A methionine lies exposed on the β-strands of a YbjN domain-containing protein from Corynebacterium, its flexible, nonpolar side chain within reach of a binder's helix. This protein is the target, and the binder is a helical miniprotein of 85 residues.

Target sequence: MGLFGKKKPTLREASVESIGEALSSLGLSCSQLSTGGLLTKVNGVPIYIVDQDTNIGIGGMIQARQPKAEDLNWISDFNNRALWPVVFRVDQETASVIHAEHRIIKGVAYSEAQLRDEAELGVLIVADTLLRYSEEHPQ

Starting binder: NAFLKELLELAKKAIKEGDPDLADAAFDLFIQKAIEDDNQDSADLVKEVKKKVDENSDKPEAEQYKIAYEANKKQLDDLLEILKQ

Predicted complex (target, then binder):
């Protein structure tokens, strides 16, 4: 490092721990799950942070409020206009769930600033997406 | 499943510690995940707990959750034992 060099950022992988530290540095309080995930709440929306093997998932869920065809149209329109989050519907016999999830790849190194940006983006876009779904489809 | 167990344990701890916002978040996620896992019976039990919370809306929020938990304690403890398997 010369007199004109910039400080080299410390790089680390995305993990539940490093994402939790990033969220804490932004003033967001997270509670630990016993097996290592995190739970928080953003704008009234419960958000989980979990290790999904190849990625860290920052996500939320809401019970589906429309018949499958209408929800699939909503999801298709959303995904055509938005890069993030991933939105999908999981169907069961008596009820269905809408997911919104931001996925952060584990196989690359991130700076502290990049982790903060990814963590902040993830919690905000997941919360916004589920709030939008809820407001557009009141029960 | 391990995630459902974690959420129910967290809700129980939150209620014991007087943290209704955390208890509510954990219960909400439990319900949605149980539906996703095709475990409607577990989702319905926790929905009954939340209904009991609403029935006590005239009380301080932390007390609402303690009352709802105690009213459903046997069923919730049995569910937690099942989820450990």
């Amino acid at each position: 490092m010369g007199l004109f060099g910039k400080k080299k950022p410390t790089l680390r992988e995305a993990s539940v721990e490093s994402i939790g530290e990033a969220l804490s540095s932004l003033g967001l309080s997270c509670s630990q799950l016993s097996t290592g995930g995190l739970l928080t709440k953003v704008n009234g929306v419960p958000i989980y942070i979990v290790d999904q093997d190849t990625n860290i998932g920052i996500g939320g869920m809401i019970q589906a409020r429309q018949p499958k065809a209408e929800d699939l149209n909503w999801i298709s329109d959303f995904n055509n206009r938005a890069l993030w989050p991933v939105v999908f519907r999981v169907d069961q016999e008596t009820a269905s769930v809408i997911h919104a999830e931001h996925r952060i790849i584990k196989g690359v190194a991130y700076s502290e600033a990049q982790l903060r940006d990814e963590a902040e983006l993830g919690v905000l876009i997941v919360a916004d997406t589920l709030l939008r779904y809820s407001e557009e489809h009141p029960q | 499943n391990a995630f459902l167990k974690e959420l129910l344990e967290l809700a129980k701890k939150a209620i014991k510690e007087g943290d209704p916002d955390l208890a509510d978040a954990a219960f909400d996620l439990f319900i949605q995940k149980a539906i996703e896992d095709d475990n409607q019976d577990s989702a319905d039990l926790v929905k009954e707990v939340k209904k009991k919370v609403d029935e006590n809306s005239d009380k301080p929020e932390a007390e609402q959750y303690k009352i709802a938990y105690e009213a459903n304690k046997k069923q919730l403890d049995d569910l937690l034992e099942i989820l450990k398997q």

All structures and binding changes here are computational predictions, not laboratory observations. Each design mutates the current lead, initially the starting binder, and is compared with it.

## Design 1: position 32

Q: Binder Q32, on helix 2, rests against target M61, I62 and Q63 and hydrogen-bonds to the Q63 backbone. What does Q32→Y do?

A: Predicted affinity rises sharply, and this becomes the current lead. Y32 keeps the same neighbours without the hydrogen bond, and binder L10 gains contact with target S31. The ring may cover this strand well enough to outweigh the lost bond.

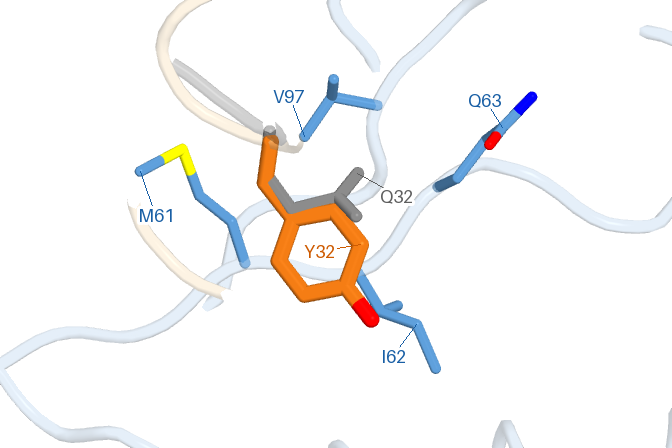
Q32→Y, with the old side chain in gray, the new one in orange, and target M61, I62, Q63 and V97 in blue. Only one of the repeated predictions is pictured each time, with dashes for its possible hydrogen bonds; the discussion ignores those that don't recur across predictions.

## Design 2: positions 3 and 40

Q: Binder F3, on helix 1, leans on target L33, while binder Q40, on helix 3, hydrogen-bonds to target T94. How do F3→V and Q40→N fare?

A: The design ranks lower and is dropped. N40 keeps the hydrogen bond, but V3 makes no lasting contact. Lost nonpolar packing is the likelier cause, though neither mutation is tested alone.

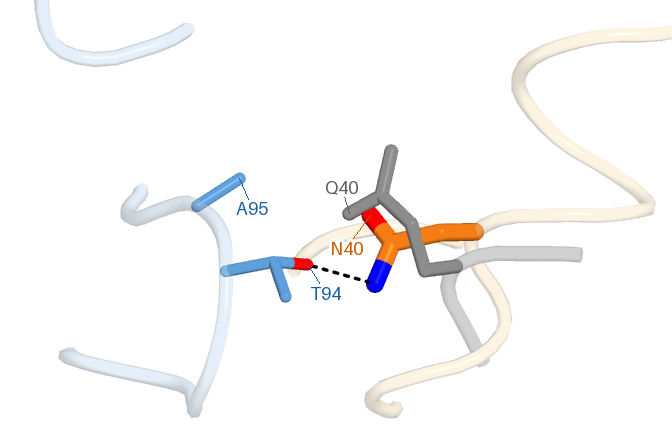
Q40→N beside target T94 and A95.

## Design 3: positions 28 and 35

Q: On binder helix 2, D28 grazes target P46, and I35 nestles among target Q63, A95, S96 and V97. What follows from D28→E with I35→F?

A: The pair is predicted to be very damaging, and no reliable binding arrangement emerges. A phenyl ring may be too bulky for the isoleucine's niche, but the longer acid could also contribute.

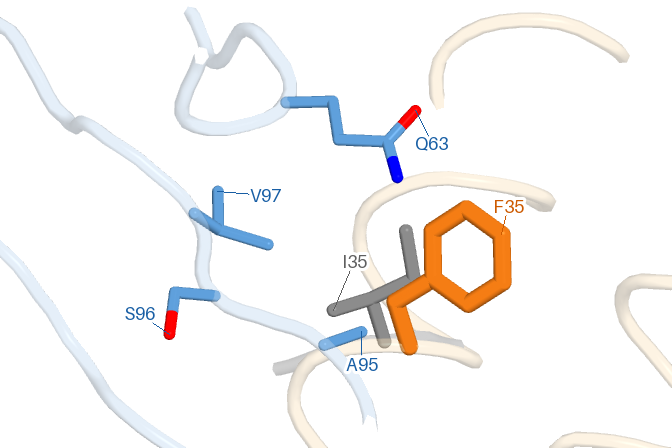
I35→F with target Q63, A95, S96 and V97.

## Design 4: positions 7 and 40

Q: Binder L7, on helix 1, brushes target L33 and L39, and binder Q40 hydrogen-bonds to target T94. What happens with L7→R and Q40→R?

A: This scores far below the current lead, and its placement on the target is uncertain. A charge beside two target leucines is a plausible problem, which cannot be separated from the second arginine's effect.

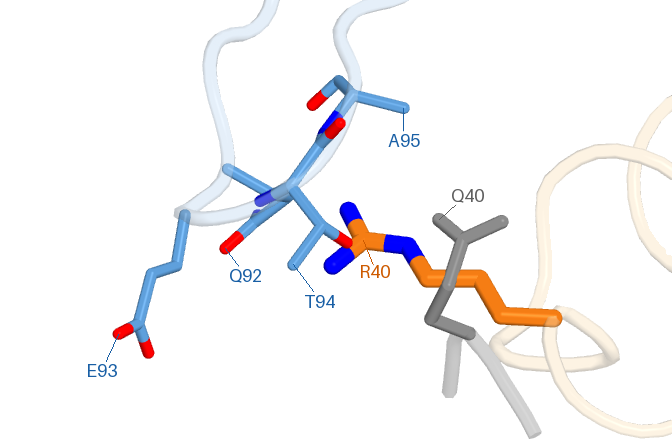
Q40→R, overlaid on the earlier design's pose, near target Q92, E93, T94 and A95.

## Design 5: positions 6 and 22

Q: Binder E6, on helix 1, hydrogen-bonds to target loop residues S34 and T35. Binder L22, on helix 2, touches target S31. What comes of E6→H and L22→T?

A: Predicted affinity falls steeply. H6 bonds to target S34 but not T35, and T22 bonds to target S31. Binder A25 gains target L39, while binder Q40 loses its bond to target T94. The new contacts apparently fail to repay the lost ones.

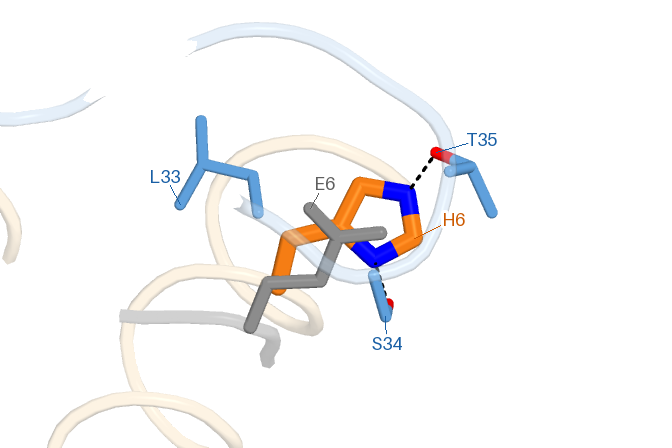
E6→H beside target L33, S34 and T35.

## Design 6: positions 28 and 38

Q: Binder D28 only skims target P46, and D38, in a binder loop, lies against target Q92. How does D28→T with D38→G compare?

A: It ranks higher, and both mutations are carried forward. T28 settles onto target P46, while G38 hardly reaches target Q92. Binder F3, L10 and E36 gain contacts with target Y48, L33 and M61, respectively. Threonine's methyl group may suit the proline ring, or glycine may relax the loop and let the helices seat better.

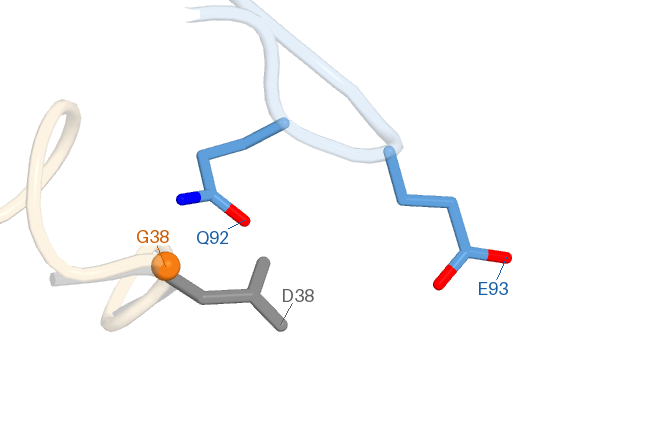
D38→G near target Q92 and E93.

## Design 7: positions 36 and 40

Q: Binder E36, on helix 2, contacts target M61, V90 and V97 and hydrogen-bonds to H99. Binder Q40 bonds to target T94. What do E36→Y and Q40→D do?

A: Predicted affinity decreases greatly. Y36 touches target H99 without bonding to it, while D40 retains the bond to target T94. Binder L10 loses target L33, and binder L29 loses target M61. The glutamate–histidine pairing may matter more than added bulk.

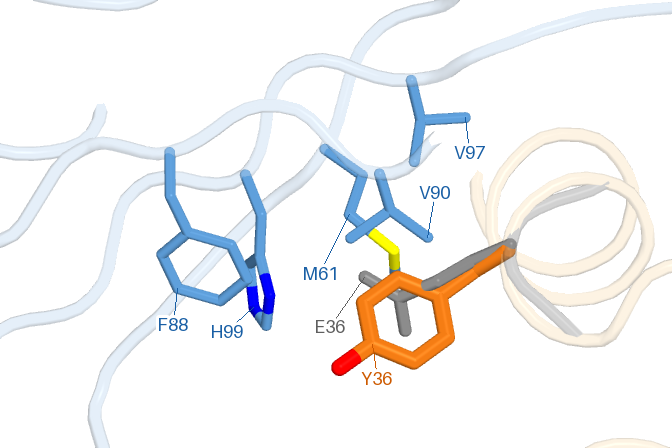
E36→Y among target M61, F88, V90, V97 and H99.

## Design 8: position 40

Q: Binder Q40 hydrogen-bonds to T94 in a target loop. What is the effect of Q40→Y alone?

A: The mutation is predicted to be damaging. Y40 bonds instead to the backbone of target E93 and T94. Helix 2 gains contacts at target L39 and P46, but binder L10, L29 and I35 lose target L33, M61 and S96, respectively. Accommodating the ring may nudge the binder into a poorer fit.

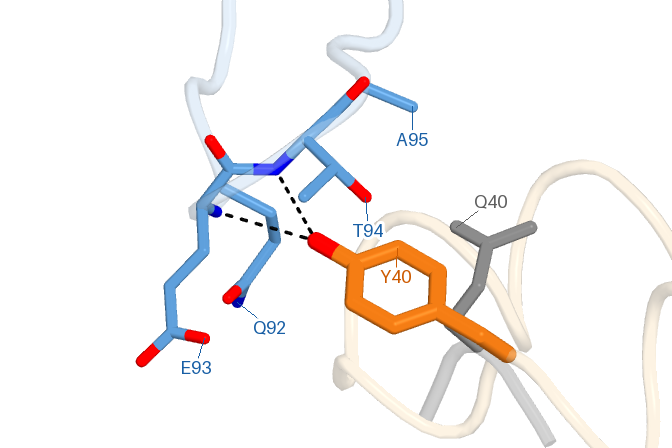
Q40→Y beside target Q92, E93, T94 and A95.

## Design 9: positions 22 and 38

Q: Binder L22 sits on target S31, and binder G38 has only a glancing contact with target Q92. Where do L22→W and G38→Q leave the design?

A: It ranks much lower. W22 spreads over target S29, C30, S31, L39, T40 and K41, and Q38 meets target Q92. However, binder F3 loses target Y48, and binder L10 loses target L33 and L39. The large indole may win its contacts at helix 1's expense.

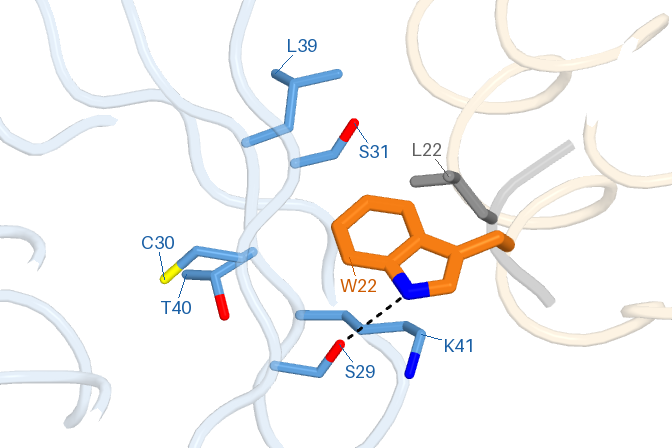
L22→W with target S29, C30, S31, L39, T40 and K41.

## Design 10: positions 22 and 35

Q: Binder L22 meets target S31, and binder I35 fits against target Q63, A95, S96 and V97. What about L22→Y with I35→V?

A: Predicted affinity falls a long way. Y22 adds hydrogen bonds to target S29 and C30, but V35 no longer reaches target Q63 or S96. Helix 2 gains contacts at target L39 and P46, while binder L29 and E36 both leave target M61. An underfilled niche, a bulky ring or both could be responsible.

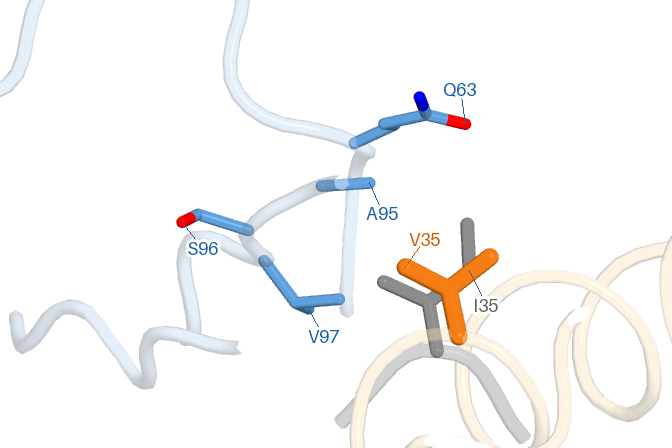
I35→V with target Q63, A95, S96 and V97.

## Design 11: positions 29 and 36

Q: Binder L29, on helix 2, lies against target Y48 and M61, and binder E36 bonds to target H99. How do L29→H and E36→F fare?

A: They score far below the current lead, with no dependable model of the complex. Both may be chemical mismatches: histidine brings polarity to a nonpolar patch, and phenylalanine's side chain cannot replace glutamate's hydrogen bond.

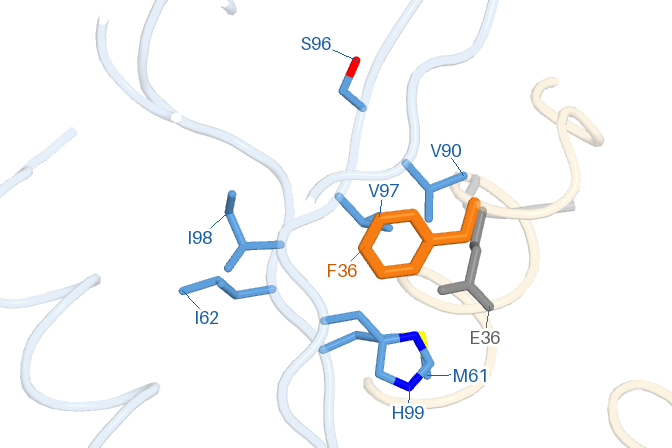
E36→F, overlaid on the earlier design's pose, near target M61, V90, V97 and H99.

## Design 12: positions 21 and 37

Q: On binder helix 2, D21 lightly touches target K41, and D37 grazes target Q92. What results from D21→E and D37→S?

A: Predicted affinity decreases. The longer E21 lies against target K41, and S37 remains marginal at target Q92. These contacts do not explain the loss.

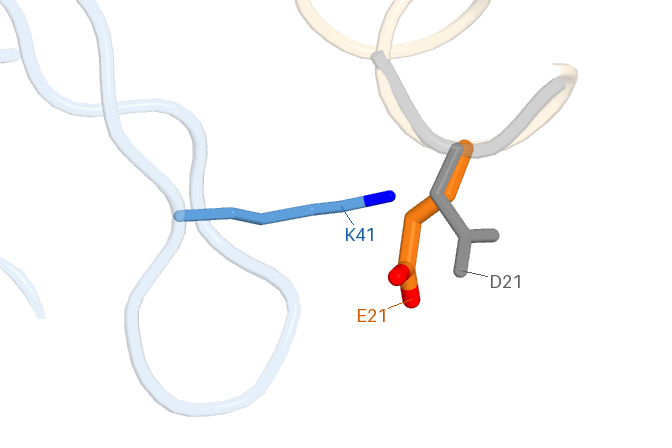
D21→E beside target K41.

## Design 13: positions 6 and 32

Q: In the current lead, binder E6 touches target L33, and binder Y32 covers target M61, I62 and Q63. What happens with E6→D and Y32→N?

A: The pair is predicted to be advantageous and joins the current lead. D6 hydrogen-bonds to target S34 and T35, including the T35 backbone. N32 gives up target Q63 but bonds to the M61 backbone, and binder E36 adds packing against target H99. Short polar side chains may align well with these partners, though either mutation could supply the gain.

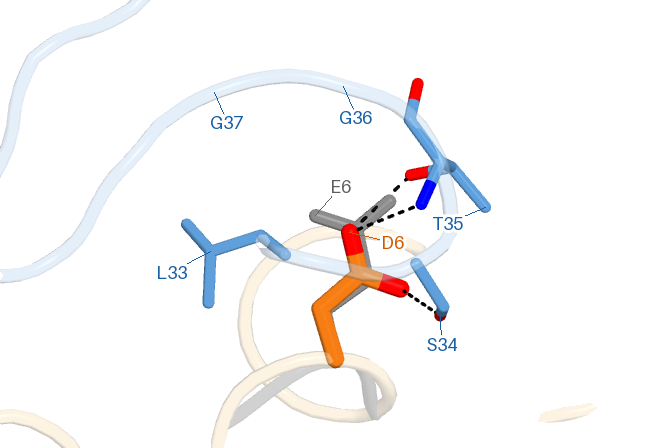
E6→D beside target L33, S34, T35, G36 and G37.

## Design 14: position 2

Q: Binder A2, on helix 1, just reaches target T35. What does A2→K change?

A: It is predicted to be tolerated, ranking about the same, and is not carried forward. K2 also only brushes target T35, so the lysine probably points mostly into solvent.

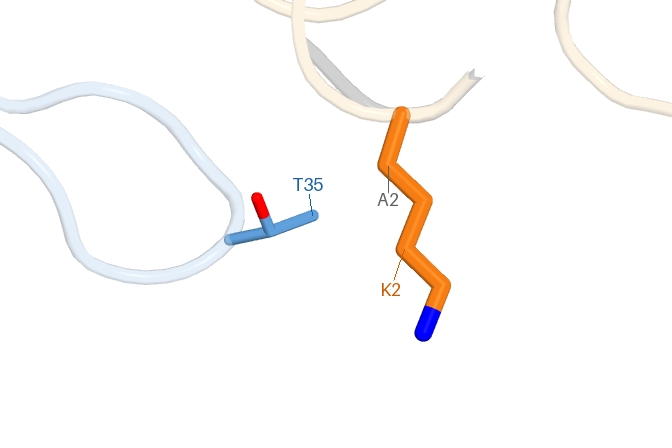
A2→K near target T35.

## Design 15: positions 5 and 10

Q: On binder helix 1, K5 hydrogen-bonds to target S34, and L10 rests on target S31, L33 and L39. How does K5→R with L10→I compare?

A: It ranks far lower, and the binder sits differently on the target. R5 loses the bond and merely skims target T35, while I10 contacts target L33 and Y48. Isoleucine branches closer to the backbone than leucine and may fit poorly here, although arginine could also drive the shift.

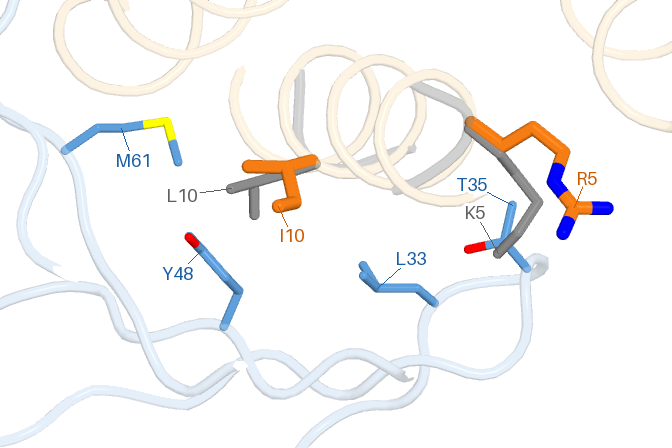
L10→I and K5→R, with the old binder overlaid on the new pose, near target L33, T35, Y48 and M61.

## Design 16: positions 3 and 36

Q: Binder F3 lies on target L33, Y48 and V50. Binder E36 contacts target M61, V90 and V97 and bonds to H99. What follows from F3→S and E36→K?

A: Predicted affinity falls sharply. S3 has no persistent contact, K36 loses target M61 and H99, and binder D6 loses its packing against target S34. Serine presumably leaves the nonpolar patch uncovered, and a charged lysine cannot accept a hydrogen bond as glutamate does.

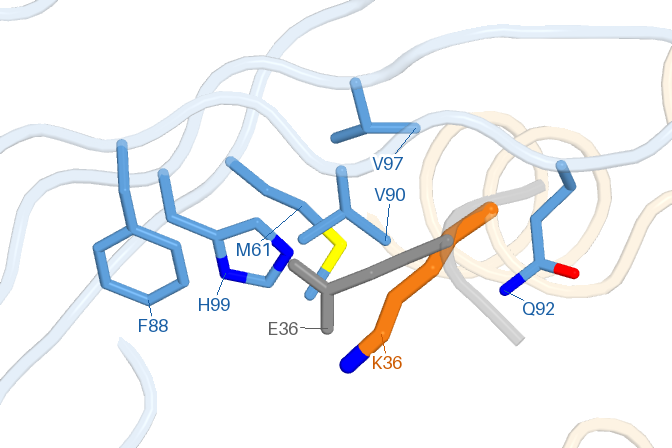
E36→K among target M61, F88, V90, Q92, V97 and H99.

## Design 17: positions 3 and 24

Q: Binder F3 covers target L33, Y48 and V50, while binder D24, on helix 2, forms a salt bridge with target K41. What do F3→Y and D24→L do?

A: Together they are predicted to be severely damaging, and the binder cannot be placed reliably. Leucine cannot form the salt bridge, and tyrosine's hydroxyl may be unwelcome on the nonpolar patch. Either could account for the result.

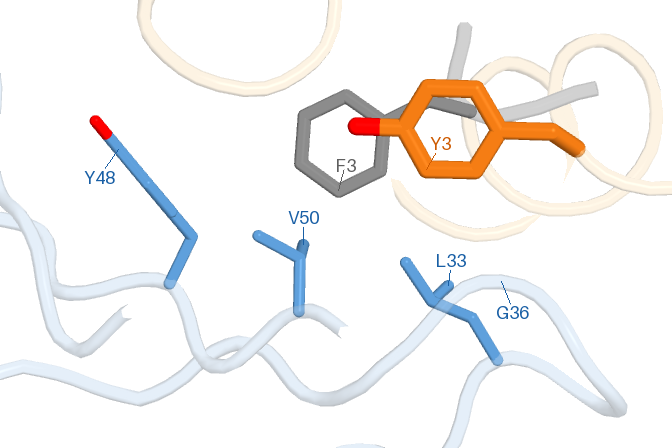
F3→Y with target L33, G36, Y48 and V50.

## Design 18: position 25

Q: Binder A25, on helix 2, sits against target P46. What is the effect of A25→L?

A: The design scores far below the current lead and yields no trustworthy pose. This single mutation suggests that the helix passes close to the target here, leaving room for a methyl group but not for leucine.

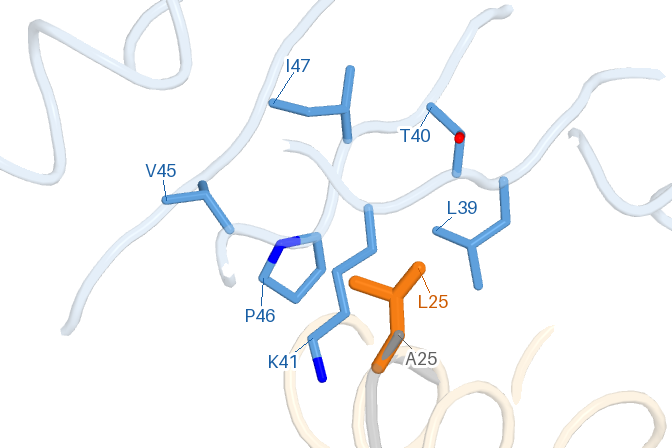
A25→L, overlaid on the earlier design's pose, near target L39, K41, V45 and P46.

## Design 19: positions 7 and 29

Q: Binder L7 grazes target L33 and L39, and binder L29 presses against target Y48 and M61. What comes of L7→G and L29→E?

A: Predicted affinity decreases greatly, and the bound arrangement is unresolved. Glycine may destabilize helix 1, while glutamate would put a charge on a largely nonpolar surface.

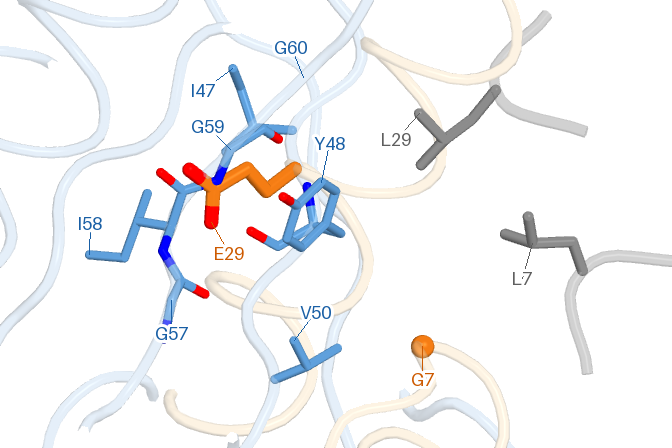
L29→E and L7→G, overlaid on the earlier design's pose, near target I47, Y48, V50 and G57 through G60.

## The resulting binder

Design 13 is the best overall and ranks far higher than the start. It carries E6→D, D28→T, Q32→N (by way of tyrosine) and D38→G.

Final binder: NAFLKDLLELAKKAIKEGDPDLADAAFTLFINKAIEDGNQDSADLVKEVKKKVDENSDKPEAEQYKIAYEANKKQLDDLLEILKQ

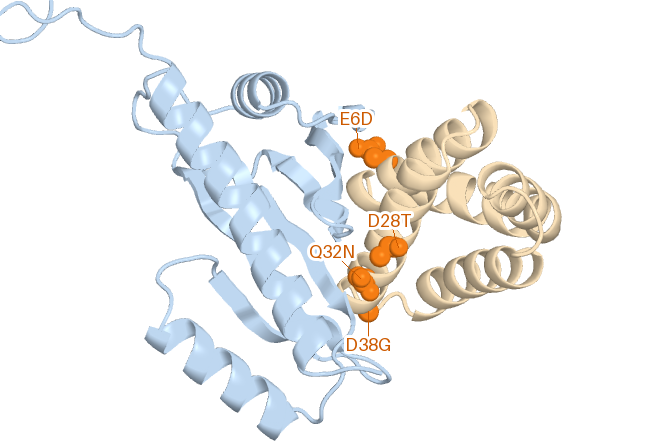
The whole final complex, with the target in pale blue, the binder in pale orange and side chains that differ from the start as orange spheres.

## What this target wants

The predictions favor a closely fitted nonpolar centre. Binder F3, L10 and L29 together cover target L33, L39, Y48, V50 and M61, while binder I35 fills the niche by target A95 and V97. Facing target P46, they favor a small residue at binder position 25, with threonine nearby at 28.

Around that centre, they favor matched polar groups: binder D6 for target S34 and T35, binder D24 for target K41, binder E36 for target H99, and binder Q40 for target T94. Binder position 32 can use either tyrosine's broad ring or asparagine's bond to the target backbone. Glycine suits the binder loop at 38, and position 2 tolerates lysine.

In the binder, the predictions argue against leucine at 25, tyrosine at 40, large rings at 22, small residues at 3, polar residues at 29, resizing I35 and replacing E36. Only the first two rest on single mutations, and the others are inferred from pairs. Extra contacts at the rim are disfavored when they come with lost packing at the centre.